The starting design is a 63-residue minibinder that lays two helices against the nucleoside 2-deoxyribosyltransferase domain-containing protein from Helotiales. All structures here are computed, as is every verdict on whether binding rises, falls or holds; nothing is measured.

Target sequence: MSAPESNPSLPATAAPHPKANIIKAPLPLPSPLQTPSIFLSGFISPADDCWRDTLSEELSHSSVTIINPLRRDWDSTWKASLTDSKFVNQVTWELNALEQADIVVVNLGVNTEASISLMELGFVAGRGKAIVVCCADEYKNSGNVRVFCEKLGITVVKTLKDLISSTEQALERFTSV

Starting design: MRERQRRALEFGQELARETYAELEARLRAAGDGDDEEIASIRYQLIMIGALLPRIDEYLAELD

Here is the predicted structure of the unmutated complex.
């Protein structure tokens, strides 16, 4: 527990309200994660991959652990290999974070390379996690996403602004207990 | 809830298997193609290869 603390019997207003704790890959994941925690799943685009930063800034004054898998030191020209420890370590890091996070935020872009984010969605939904999904109508698999999420009662929104708002609502429900 | 969790895990499993096969075919077709595309495909294969055993484990737990 990275936030033992401490004094669970006191009213929240009596203790300093901590700012968001942003953990970016490849920084070590605390074990266990301080709750509530969110994992930022979704598209990575060479042209615009700032949605995770935008969401993190909007939540920066909330008491939340934000896990961001995007690495600024990642060179897209590197050749991936199972024998290259940096790729195996990143994959392990991401899957461990997905398993530990309380809330998974999934932002599906229009021009994603593959269905990794959808596989992660199925995985975390199967783990009973709280999930918020952003899926624009232009995403090639948007119909399948909407059907899947409707059957599971998962909210799907169409814009980053609404994704951030849905994430705030999920955090409120998680912390009200 | 167990049935919904099972269906979600099966969705991920089926998609992973289908995507893995598609990516392998694209990798074979790429040959000496775009190095960035090849690296992206290989990374995705690594991710899917790590994800599937975890899905299998949790499906077994639901049985």
């Amino acid at each position: 527990m990275s936030a033992p603390e401490s004094n669970p019997s006191l009213p929240a207003t009596a203790a300093p309200h901590p700012k968001a704790n942003i953990i970016k890959a490849p920084l070590p994941l605390p074990s266990p994660l301080q709750t509530p925690s969110i994992f930022l799943s979704g598209f990575i685009s060479p042209a615009d991959d700032c949605w995770r930063d935008t969401l993190s800034e909007e939540l920066s004054h909330s008491s939340v652990t934000i896990i961001n898998p995007l690495r600024r030191d990642w060179d897209s020209t590197w050749k991936a290999s199972l024998t290259d420890s940096k790729f195996v370590n990143q994959v392990t890091w991401e899957l461990n974070a997905l398993e530990q996070a309380d809330i998974v935020v999934v932002n599906l872009g229009v021009n994603t390379e593959a269905s990794i984010s959808l596989m992660e969605l199925g995985f975390v939904a199967g783990r009973g996690k709280a999930i918020v999904v952003c899926c624009a109508d232009e995403y090639k698999n948007s119909g399948n996403v909407r059907v899947f999420c409707e059957k599971l009662g998962i909210t799907v929104v169409k814009t980053l602004k609404d994704l951030i708002s849905s994430t705030e609502q999920a955090l409120e429900r998680f912390t009200s207990v | 809830m167990r049935e919904r969790q099972r269906r979600a895990l099966e969705f991920g499993q089926e998609l992973a298997r289908e995507t893995y096969a598609e990516l392998e075919a694209r990798l074979r077709a790429a040959g000496d193609g775009d190095d960035e595309e090849i690296a992206s495909i290989r990374y995705q294969l690594i991710m899917i290869g790590a994800l599937l055993p975890r899905i299998d484990e949790y499906l077994a737990e639901l049985d």

The binder's first helix runs across target L118, M119, G126, F148 and L152. Its second reaches from the target loop around W74 and A80, past V91 and L95, to E99 and F123. Each design below makes swaps in the binder and is compared with the working design, the best so far.

## Design 1: Q5K and D63N

Q: Binder Q5 rests against target G126 and hydrogen-bonds to its backbone, while D63, at the binder's tail, makes no lasting contact. Hypothetically, would Q5K with D63N make binding worse or better?

A: Better, by prediction, and this becomes the working design. K5 stays against G126 without the hydrogen bond, and N63 remains free. Binder E36 gains a hydrogen bond to target S76. Both swaps make the binder more positive, but the contacts don't single out a cause.

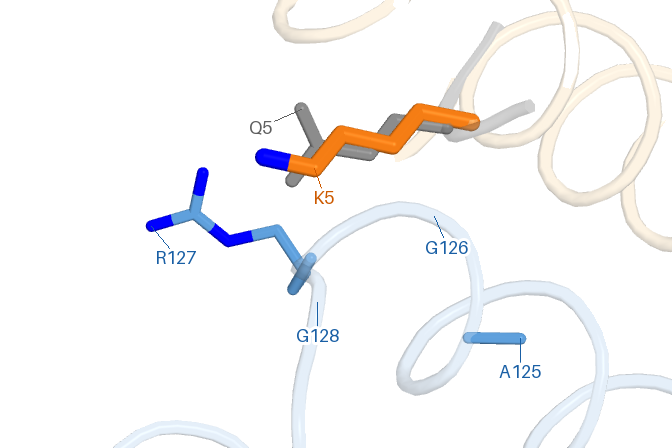
Q5K near target G126 and R127, with the old side chain gray, the new one orange and target residues blue. These views use one predicted model apiece and draw its polar contacts as dashes; a bond that most other predictions lack is treated as absent in the text.

## Design 2: R54I and I55H

Q: In the second helix, R54 lies against target L95 and F123 and forms a salt bridge with E99. I55 also touches F123. R54I with I55H: keep or toss?

A: Toss; predicted binding worsens sharply. The binder can no longer be placed with confidence. Isoleucine cannot form the salt bridge, and histidine brings polarity to a greasy contact, so either swap could be responsible.

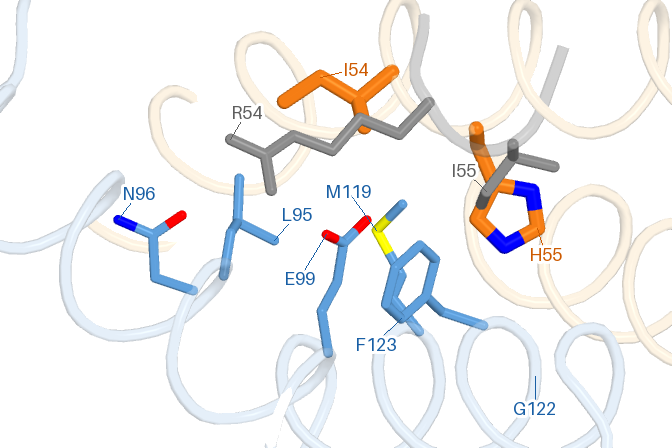
R54I and I55H beside target L95, E99 and F123.

## Design 3: I46S

Q: Midway along the second helix, I46 touches target S81, L82 and V91. Is I46S an upgrade or a downgrade?

A: A large predicted downgrade. S46 only grazes V91, and binder E36, M47 and L51 lose contacts too. In this particular design, the smaller, polar side chain may loosen the seating of the whole helix.

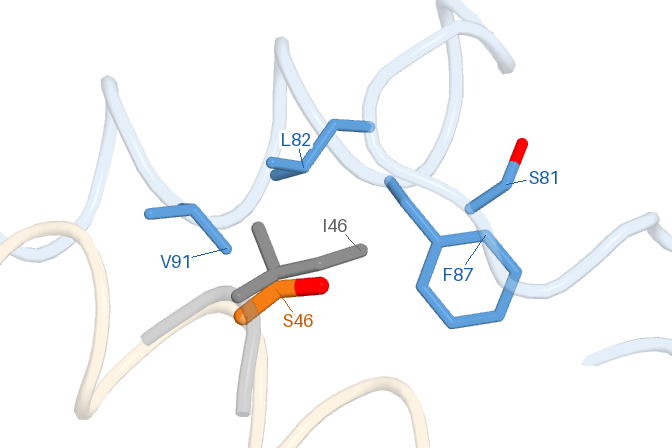
I46S among target S81, L82, F87 and V91.

## Design 4: I48Q and L51F

Q: Binder I48 lies against target I116 and M119, and L51 against L95, M119 and F123. Would I48Q with L51F make binding worse or better?

A: Far worse, the prediction says, with no reliable placement for the binder. Glutamine puts a polar group on a hydrophobic patch, and phenylalanine may crowd it. We cannot separate the two effects.

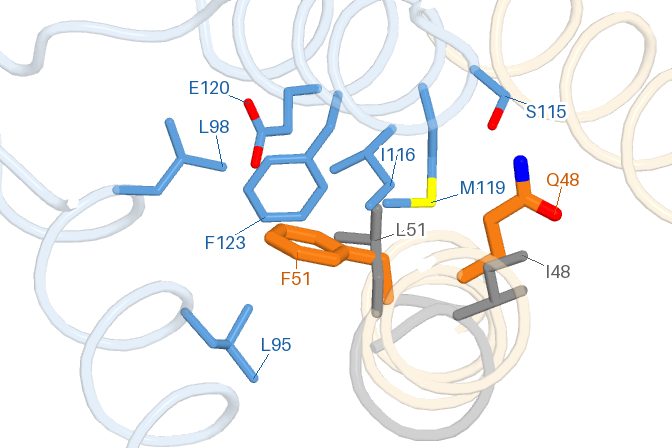
I48Q and L51F facing target L95, I116, M119 and F123.

## Design 5: L15V

Q: In the first helix, L15 meets target L118 and M119. L15V: keep or toss?

A: Keep; predicted binding improves, giving a new working design. V15 holds the same partners with a shorter side chain, perhaps letting the helix settle more comfortably. The other changes don't explain the gain: binder T19 leaves target M119, R54 leaves F123, and E22 nears the like-charged target E113.

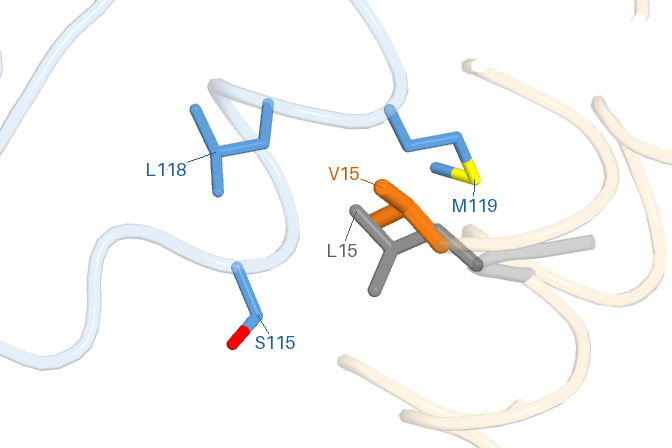
L15V next to target S115, L118 and M119.

## Design 6: I46S with V15 in place

Q: Binder I46 still touches target S81, L82 and V91. Now that the working design carries V15, is I46S an upgrade or a downgrade?

A: Neither; a sideways move in the prediction, so I46 stays. S46 only brushes target F87 and V91, while binder D35 reaches K79 and R42 leaves A80. The contacts don't explain why a previously costly swap is now tolerated, but its effect seems to depend on the surrounding design.

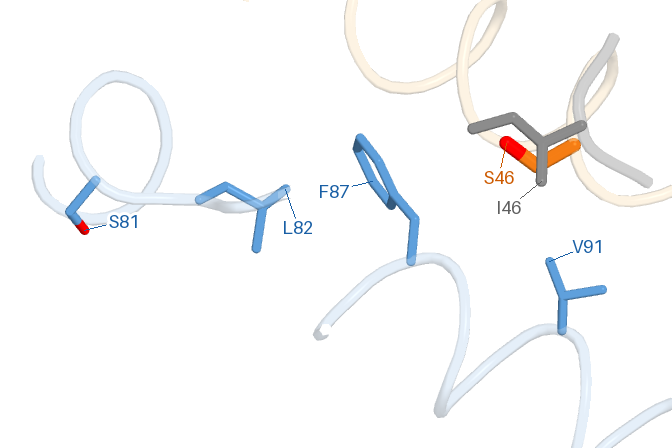
I46S near target S81, L82, F87 and V91.

## Design 7: A16L and A50M

Q: Binder A16 sits against target M119, and A50 lightly touches V91 and L95. Would A16L with A50M make binding worse or better?

A: Much worse, as computed, and the binding arrangement becomes uncertain. Both swaps add hydrophobic bulk, and one or both sites may simply lack room for it.

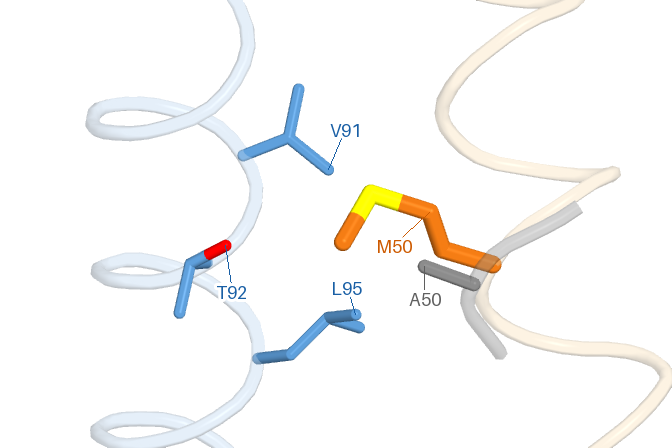
A50M beside target V91, T92 and L95.

## Design 8: E36A

Q: Early in the second helix, E36 touches and hydrogen-bonds to target S76. E36A: keep or toss?

A: Either. Predicted binding is about the same, and E36 stays. A36 loses the bond and hardly reaches S76. A hydrogen bond at the edge of an interface competes with water, which may be why this one counts for little.

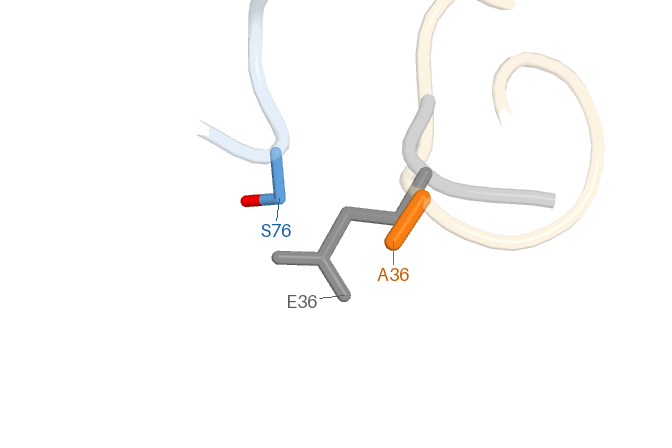
E36A beside target S76.

## Design 9: I55Y

Q: Binder I55 rests against target F123. Is I55Y an upgrade or a downgrade?

A: A predicted downgrade. Y55 keeps that contact and hydrogen-bonds to the backbone of target M119 and F123, while binder E61 gains a salt bridge with R127. However, binder L9 loses F123 and R54 loses L95. The larger ring may disturb the hydrophobic fit by more than the new bonds repay.

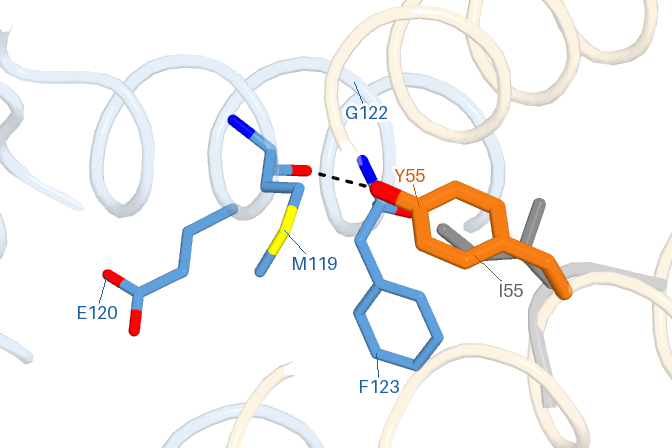
I55Y against target M119, G122 and F123.

## Design 10: A39F and L51A

Q: Binder A39 just skims target W74 and A80, while L51 now touches L95, M119, E120 and F123. Would A39F with L51A make binding worse or better?

A: Better, by prediction, and both swaps join the working design. F39 nestles among target W74, S76, W78, A80 and F87, while A51 retains L95 and M119. The ring plausibly fills an aromatic pocket that alanine left empty, though trimming position 51 could also help the helix settle.

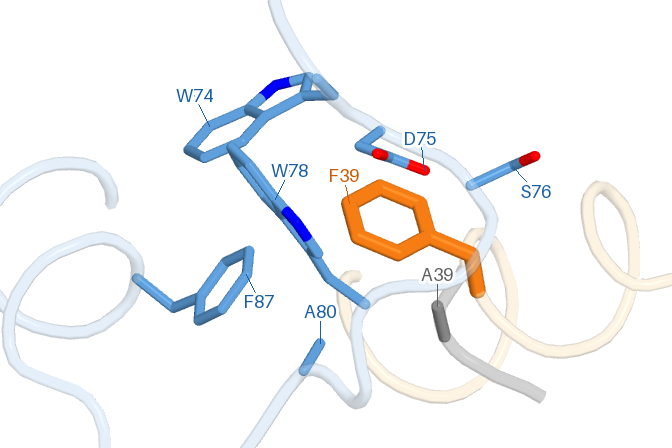
A39F among target W74, S76, W78, A80 and F87.

## Design 11: R4A

Q: Near the binder's N terminus, R4 leans on target L152. R4A: keep or toss?

A: Either. Predicted binding hardly moves, so R4 remains. A4 makes only glancing contact with L152, and binder F11 loses target L118. This end of the interface appears to ask little of position 4.

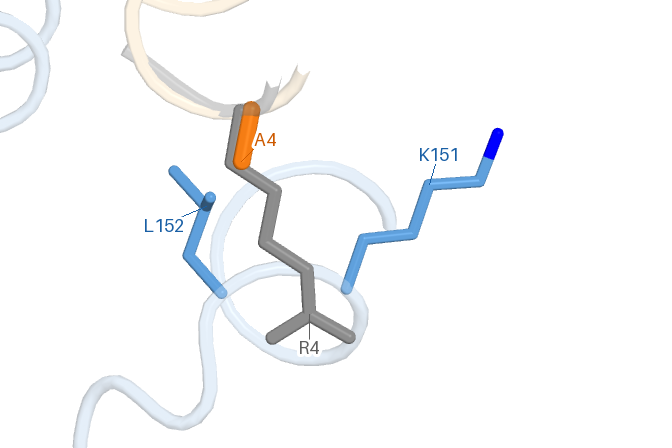
R4A near target K151 and L152.

## Design 12: L9F

Q: In the first helix, L9 lies against target F123 and G126. Is L9F an upgrade or a downgrade?

A: Neither, as computed, and L9 stays. F9 keeps both partners and reaches target R127, which also gains a hydrogen bond from binder Y58. The site seems open enough to accept a ring without rewarding it.

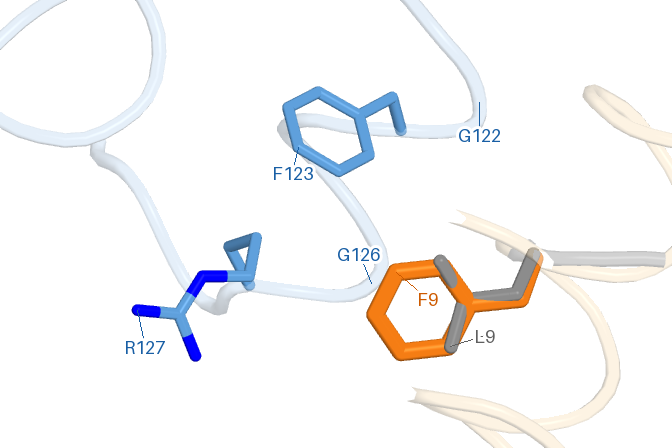
L9F beside target F123, G126 and R127.

## Design 13: F39Y and R54K

Q: Binder F39 sits among target W74, S76, W78, A80 and F87. R54 touches L95 and F123, with a salt bridge to E99 and a hydrogen bond to N96. Would F39Y with R54K make binding worse or better?

A: Worse, the prediction says. Y39 keeps its aromatic neighbours but trades target S76 and A80 for L82. K54 keeps the salt bridge and loses the bond to N96. The added hydroxyl may shift the ring, or lysine may be a poor substitute for arginine's broader bonding group.

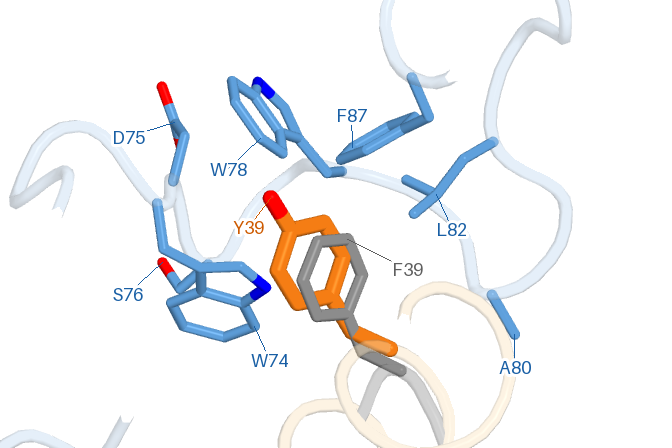
F39Y among target W74, W78, L82 and F87.

## Design 14: E22D

Q: E22, in the binder's first helix, has no consistent partner on the target. E22D: keep or toss?

A: Either. Predicted binding is essentially unchanged, and E22 stays. D22 finds no partner either, so shortening the side chain while keeping its charge probably goes unnoticed.

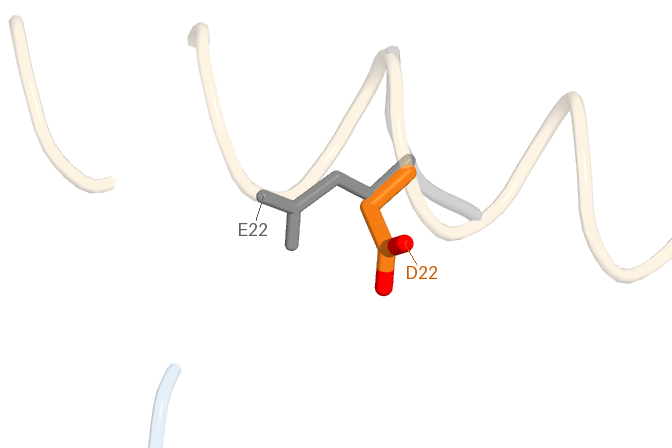
E22D, with no target residue near enough to draw.

## Design 15: R4Y and I46T

Q: Binder R4 touches target L152, and I46 meets A80, S81, L82 and V91. Is R4Y with I46T an upgrade or a downgrade?

A: Neither; the predicted move is sideways, and neither swap is kept. Y4 stays on L152, T46 meets target F87, V88 and V91, and binder F39 and R42 reach T83. The target's loop may adjust, exchanging one set of contacts for another.

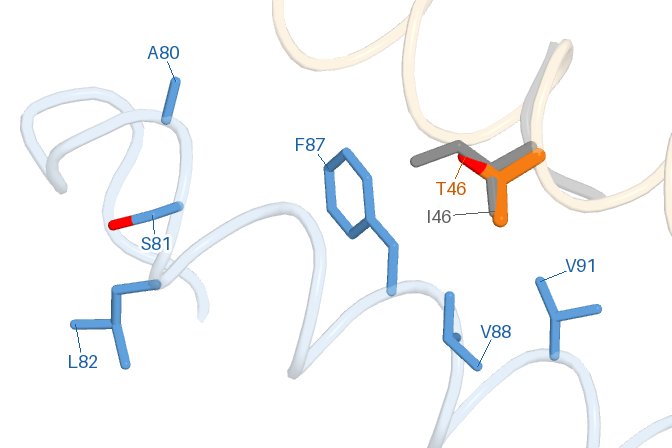
I46T near target L82, F87, V88 and V91.

## Design 16: Y43I

Q: In the second helix, Y43 lies against target F87, Q90 and V91 and hydrogen-bonds to E94. Would Y43I make binding worse or better?

A: Neither, by prediction, so Y43 stays. I43 touches target A80 and F87, and binder M47 picks up M119. The bond to E94 looks dispensable, perhaps because neighbouring residues hold the helix in place.

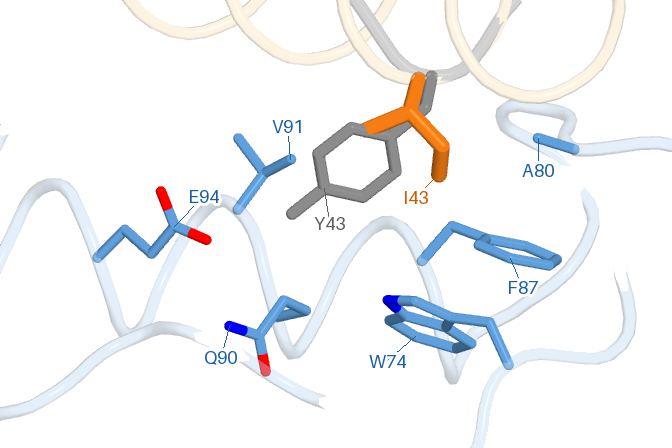
Y43I beside target A80, F87 and E94.

## Design 17: F11M and V15M

Q: Binder F11 touches target L118 and F148, and V15 touches L118 and M119. F11M with V15M: keep or toss?

A: Toss; predicted binding worsens. M11 leaves L118 and reaches target K151 and L152, while M15 adds S115 and F148. Binder R4 and A8 lose their contacts with L152 and F148, respectively. Flexible methionines may reach widely yet seat the helix less well than a ring and a compact valine.

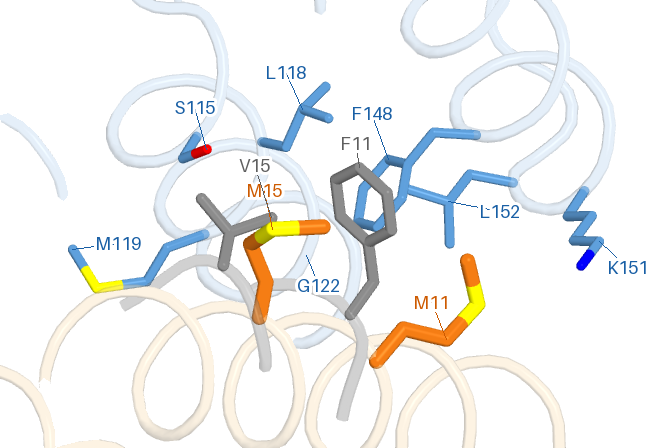
F11M and V15M against target L118, M119, F148 and L152.

## Design 18: Y43K

Q: Binder Y43 still contacts target F87, Q90 and V91, with its hydroxyl bonded to E94. Is Y43K an upgrade or a downgrade?

A: Neither, as computed, and the working design stands. K43 lies against target W74 and F87, with no salt bridge to E94. Its carbon chain may supply enough contact with F87, the partner that tyrosine and isoleucine also share.

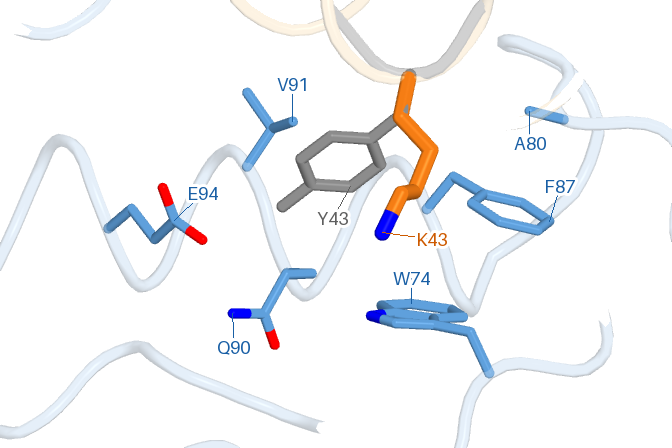
Y43K near target W74, F87 and E94.

## Design 19: I46Q

Q: Binder I46 sits against target A80, S81, L82 and V91. Would I46Q make binding worse or better?

A: Neither, the prediction says, so I46 stays. Q46 touches only target F87, while binder F39 gains D75 and T83 and loses W78. As with threonine, the contacts around the loop seem able to rearrange at little cost.

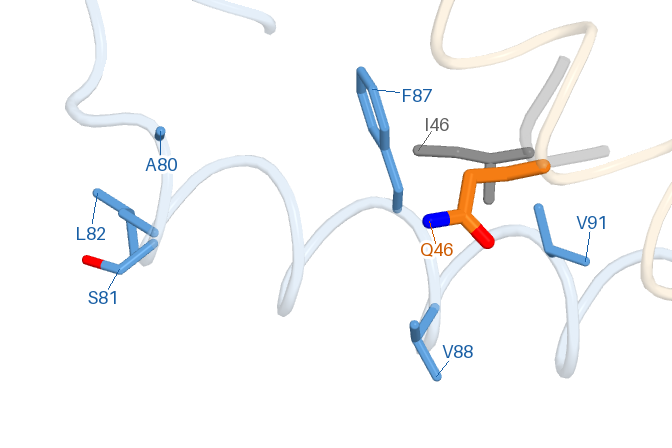
I46Q among target L82, F87 and V91.

## What the target asks of a binder

The best overall is design 10, which carries Q5K, L15V, A39F, L51A and D63N. It is predicted to bind far better than the starting design, and its interface is modelled with confidence.

Final design: MRERKRRALEFGQEVARETYAELEARLRAAGDGDDEEIFSIRYQLIMIGAALPRIDEYLAELN

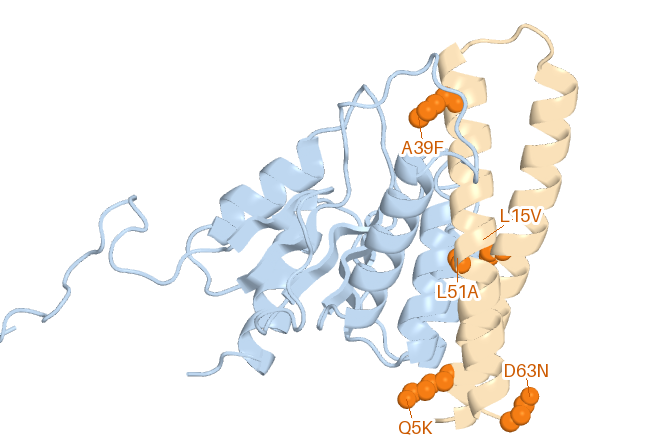
The final complex, with the target pale blue, the binder pale orange and side chains that differ from the start as orange spheres.

The predictions favor a closely fitted hydrophobic core over target L95, I116, L118, M119 and F123. The binder supplies it with compact V15, small A16 and A51, and aliphatic M47, I48 and I55, while F11 extends it to target F148. At one end, they favor phenylalanine at binder position 39, among target W74, W78 and F87. At the other, they favor arginine at 54, bonding to target E99 and N96. Much of this rests on paired swaps, and M47 is never varied, so individual contributions remain uncertain.

Binder positions 4, 9, 22, 36 and 43 tolerate the swaps tried. Position 46 accepts polar residues in the later designs, though isoleucine is the safer choice given serine's earlier cost.

The predictions argue against tyrosine at 55, added bulk at 16 and 50 together, and methionines at both 11 and 15. They also disfavor I48Q with L51F, R54I with I55H, and F39Y with R54K. Overall, they favor filling the aromatic pocket by the target's loop while keeping the core hydrophobic and uncrowded.